# Mutations at a nanobody interface with a winged helix-turn-helix protein

A site built largely from short strands and loops poses a mixed chemical problem. Its polar side chains and exposed backbone give up water when covered and need new hydrogen-bond partners, while the nonpolar groups between them call for a close fit. The target here was such a case, a winged helix-turn-helix domain-containing protein from Pseudomonas sp. C2B4, and the binder was a 126-residue nanobody.

Target sequence: MTNFAEIPLQYPQCWRLDISNRILFDGVNQIHLTSIESVIVKSMLLKEDRVISKAELISSIGRDPDLYRGLQMSLSRLQIKFKKNAGGSHLFRTVRNRGYCLTQTIHINGGAISGGA

Starting nanobody: QVQLVESGGGPVEAGGSLRLSCAASGRTDRIFAMAWFRQAPGKEREFLSVLNWYVDITSIADSVKGRFTMSRDPAKITVYLQMNGLKPEDTAVYYCAAIRIGRDATVGYVGSYADWGQGTQVTVSS

All structures were generated by a model, and all binding effects were computed from them rather than measured. Residues are numbered sequentially along each chain, not by an antibody scheme. Each variant was made from, and compared with, the best design up to that point, called the reference.

In the starting model, the nanobody's CDR3 loop ran along target residues V28 to H32, held largely by backbone hydrogen bonds. CDR1 and CDR2 covered the neighbouring surface around target N21 and F25.

## The middle of CDR3 and the CDR2 flank

With R103P, D104P, A105G and G108V together, the predicted hold on the target loosened. Binder R103 and A105 had bonded to target Q30 through their backbones, D104 had bonded to the backbone of target H32, and G108 had made no steady contact. The variant could not be placed reliably. Proline lacks a backbone NH and glycine adds flexibility, so the pairing may have been disturbed, but no single mutation could be blamed.

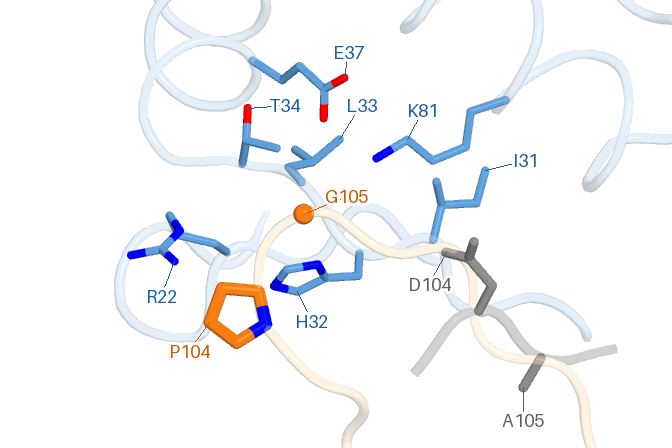
D104P and A105G, with the variant laid onto the earlier pose near target I31, H32 and K81 (old side chains gray, new ones orange, target residues blue). Throughout, dashed lines are the polar contacts of just the one model drawn; the text follows the consensus of the predictions, so the two can differ.

In silico, I57K in CDR2 left affinity about the same. The isoleucine had rested against target Y11, whereas the lysine only grazed target Q10. The pose shifted and binder framework residue F47 met target F4, which may have offset the loss.

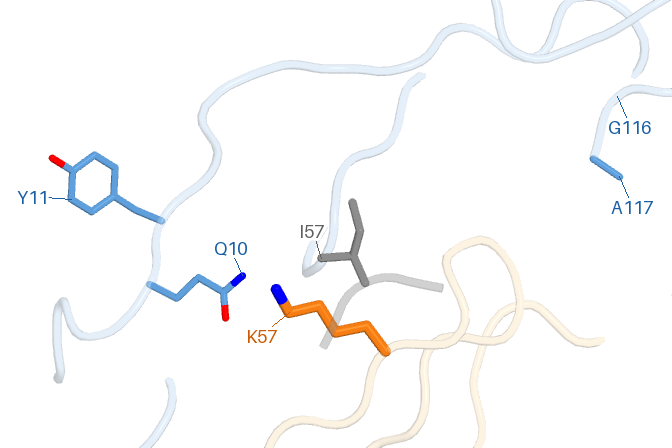
I57K near target Q10 and Y11.

Y54R, also in CDR2, was flagged as probably neutral for predicted affinity. The tyrosine had hydrogen-bonded to target N21 and lain against F25. In a shifted pose, the arginine formed a salt bridge with target D18 and contacted I23 and F25. One combination of polar and nonpolar contacts apparently substituted for another.

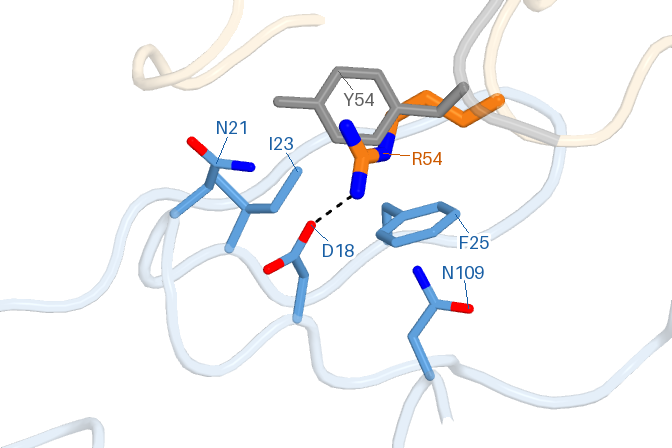
Y54R among target D18, N21, I23 and F25.

## CDR3 and CDR1 around target Q30 and N21

With I99F, the modelled hold loosened sharply. Binder I99, at the start of CDR3, had only brushed target Q30, yet the variant gave no dependable pose. So slight a contact did not explain the loss; the ring may have distorted the loop.

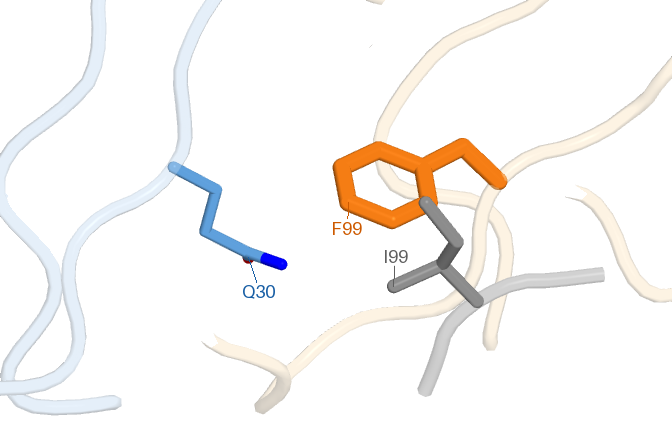
I99F beside target Q30.

D104V was computed to lower affinity greatly. The binder's aspartate had hydrogen-bonded to the backbone of target H32 and lain against K81 and N85, and with valine the binding mode became uncertain. A valine side chain cannot hydrogen-bond, so a polar partner for H32 was probably important.

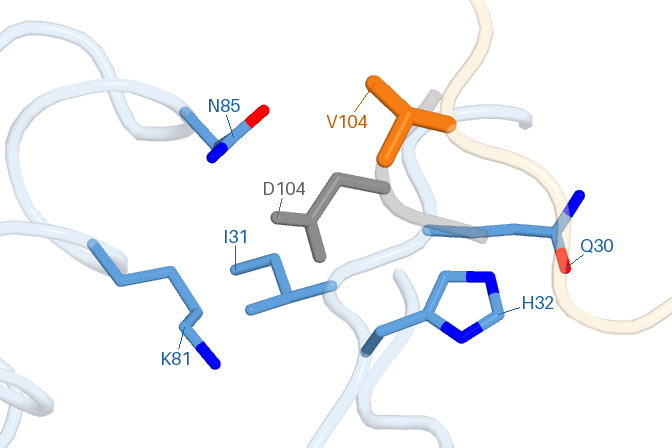
D104V near target H32, K81 and N85.

R30W in CDR1 was flagged for a predicted loss of affinity. The arginine had made only marginal contact with target N21, and no convincing complex emerged with tryptophan. A rigid ring may suit this polar spot less well than a flexible, charged chain, although the contacts offered little evidence.

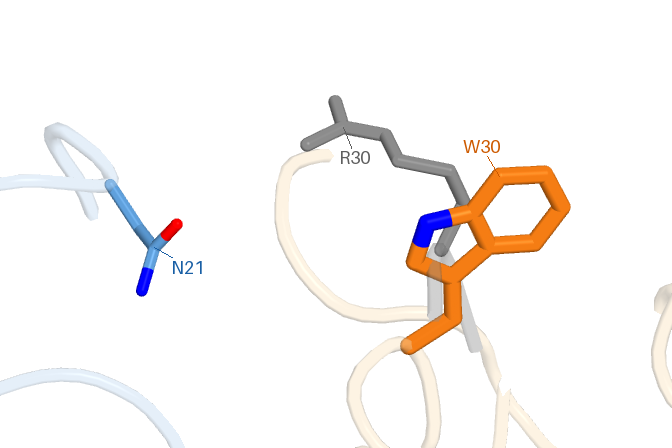
R30W beside target N21.

With I99V, the predicted hold weakened, though less than with phenylalanine. The faint contact with target Q30 again gave way to an unresolved pose. Since both a larger and a smaller residue fared worse, isoleucine probably supported the shape of CDR3.

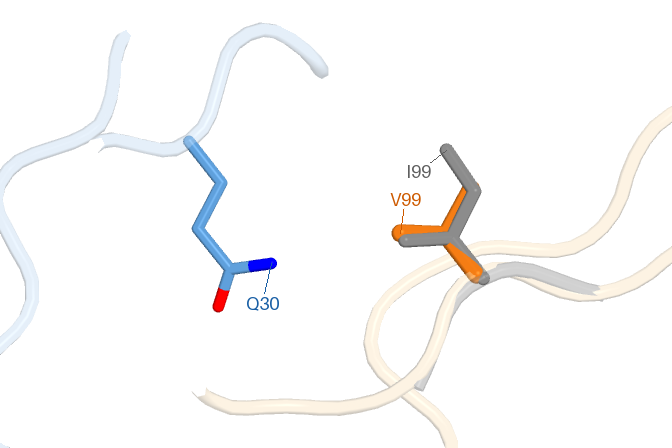
I99V beside target Q30.

## CDR3 along target V28 and N29

In silico, T106N raised affinity, and this variant became the reference. Both threonine and asparagine hydrogen-bonded to target N29, but the pose shifted. The longer amide, which can donate and accept hydrogen bonds, may have allowed better geometry, though the contacts alone did not account for the gain.

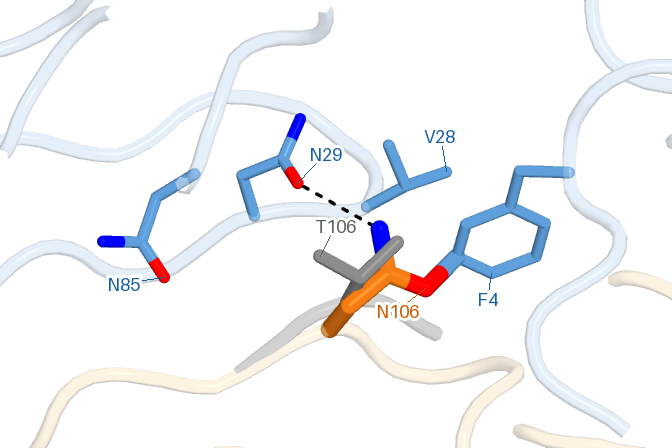
T106N near target V28, N29 and N85.

V107R was flagged for a large predicted loss. The binder's valine had paired backbone to backbone with target V28 and also packed against it, whereas the arginine variant had no trustworthy pose. A long, charged side chain probably fitted this nonpolar contact poorly and unsettled the backbone pairing with it.

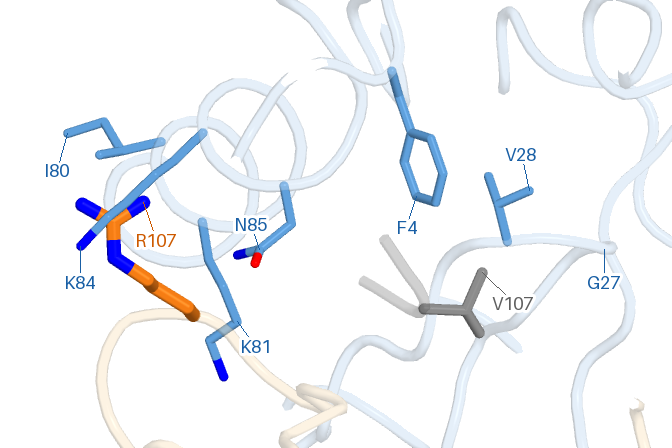
V107R, with the variant laid onto the earlier pose near target V28, K81, K84 and N85.

With G108F, the modelled hold tightened, and the mutation joined T106N in the reference. The glycine had scarcely reached target F4, while the phenylalanine packed against target V28 in a shifted pose. The ring plausibly covered nonpolar surface that glycine had left open. The earlier G108V, made alongside other mutations, had not tested this position separately.

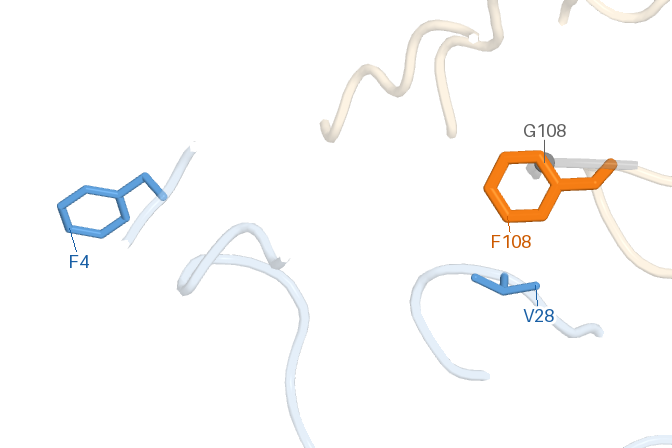
G108F next to target F4 and V28.

## Across the three loops

I101V in CDR3 was computed to leave affinity essentially unaltered. Valine packed against target N21 as isoleucine had, although the pose moved and binder I57 lost contact with target Y11. The extra carbon appeared dispensable, and the reference was retained.

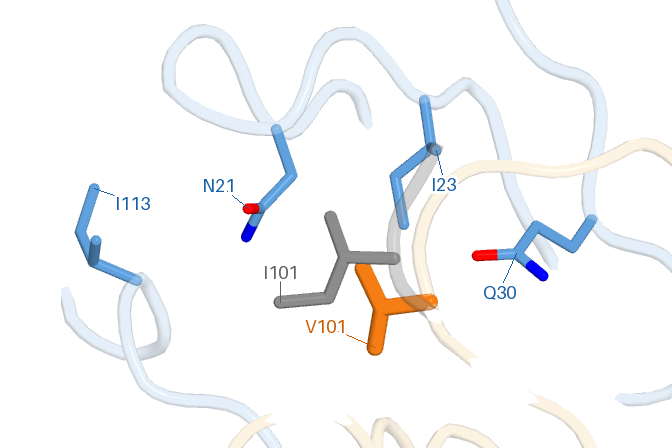
I101V near target N21, I23 and Q30.

The combination of D29T, V55M, S59L and A105L was flagged for a large drop in predicted affinity. Binder position 29 made no steady contact before or after. M55 packed against target F25 and D26, where valine had made only glancing contacts, and L59 newly grazed target V28. L105 kept the backbone bond to target Q30 and added packing there, while binder D104 lost contact with target N85. The added contacts thus did not bring a better result, and the cause of the drop was not isolated.

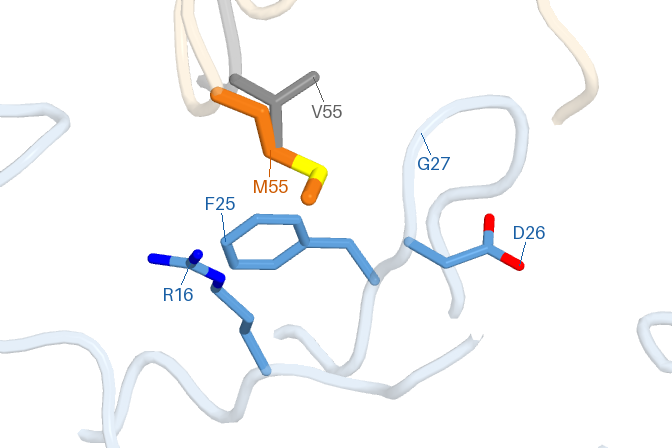
V55M near target R16, F25, D26 and G27.

With R100E, the predicted hold was about unchanged. Both arginine and glutamate bonded to target Q30 through the binder's backbone, which probably explains why reversing the charge mattered so little.

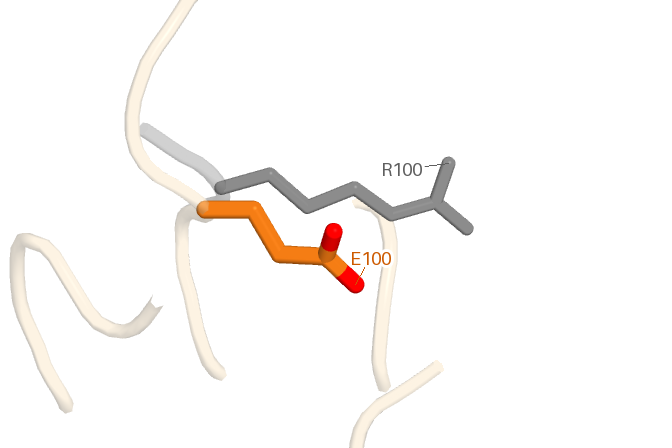
R100E, with no target residue close enough to be drawn.

In silico, F32V, Y54I, I57L and R100H together lowered affinity. In CDR1, V32 touched target I23 instead of F25, N29 and Q30. I54 packed against target D18 and N21 but could not make the tyrosine's hydrogen bonds to them. L57 contacted target R16, F25 and D26 instead of Y11, and H100 kept the backbone bond to Q30.

The pose shifted, bringing binder N52 and V55 against target F25 and R16, respectively. It also broke hydrogen bonds from binder R30 to target N21, N52 to G27 and G102 to Q30. Trading polar bonds for packing may have been costly, but the individual effects could not be separated.

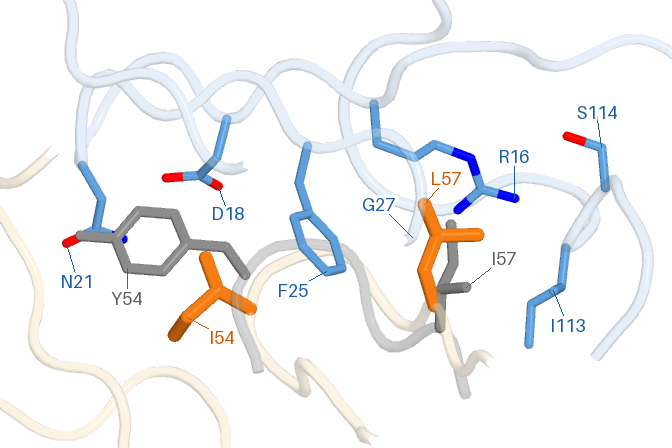
Y54I and I57L, with the old binder laid onto the new pose near target R16, D18, N21 and F25.

The set I57T, I101V, D104T and A105S was flagged for a predicted gain, and all four mutations entered the reference. T57 left target Y11 and just reached G27, while V101 still packed against N21. T104 preserved the hydrogen bond to the H32 backbone and packed against target I31 instead of K81 and N85. S105 kept the backbone pairing with Q30 and added a side-chain hydrogen bond to it. The pose shifted, and binder Y54 lost its bond to target D18.

Threonine resembles valine in shape but carries a hydroxyl, so the contrast with D104V suggested that position 104 needed a hydrogen-bonding group more than a charge. The gain itself could be credited only to the whole set.

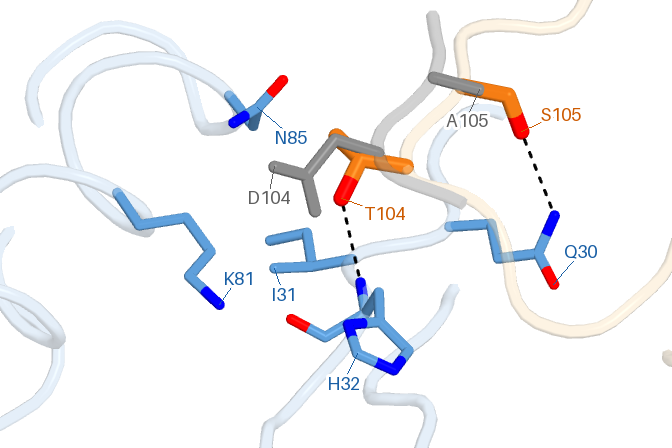
D104T and A105S along target Q30, I31 and H32.

With R30Q, F32N, N52Y and S105Q, the modelled hold loosened greatly. In the reference, binder R30 had bonded to target N21, F32 had packed against F25 and Q30, N52 had bonded to the backbone of D26 and G27, and S105 had bonded to Q30. No credible pose remained. Removing an aromatic contact while enlarging two small polar residues may have spoiled the fit, although no mutation was tested alone.

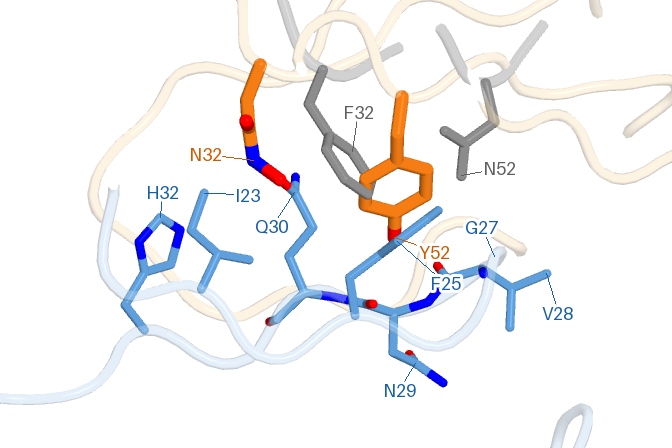
F32N and N52Y near target F25, G27, N29 and Q30.

## The resulting interface

The best design carried I57T, I101V, D104T, A105S, T106N and G108F. It was predicted to bind far better than the starting nanobody, and its interface was modelled with confidence.

Final nanobody: QVQLVESGGGPVEAGGSLRLSCAASGRTDRIFAMAWFRQAPGKEREFLSVLNWYVDTTSIADSVKGRFTMSRDPAKITVYLQMNGLKPEDTAVYYCAAIRVGRTSNVFYVGSYADWGQGTQVTVSS

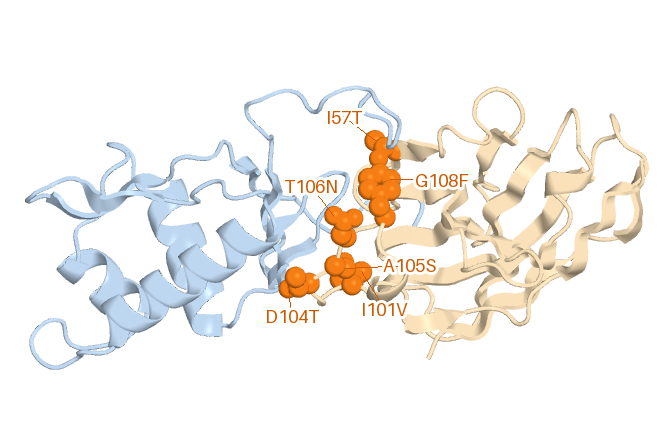
The whole final complex, with the target pale blue, the binder pale orange and the side chains that differ from the start shown as orange spheres.

The predictions favored a CDR3 whose backbone paired with target V28 and Q30. Along it, they favored small polar side chains: threonine at binder position 104 for the H32 backbone and serine at 105 for Q30, both adopted within a larger set, and asparagine at 106 for N29. Nonpolar residues came next, with V107 against target V28 and F108 against F4 and V28.

On the flank, the best model retained binder F32 and Y54 over target F25, R30 and Y54 bonded to N21, and N52 bonded to the backbone of D26 and G27. Positions 57, 100 and 101 tolerated the single mutations tried, as did position 54 with arginine.

The predictions disfavored replacing I99 with phenylalanine or valine, and placing tryptophan at 30, valine at 104 or arginine at 107. Less certainly, because these came only in combinations, they argued against prolines in the paired stretch of CDR3, bulky residues at 52 or 105, and loss of the ring at 32.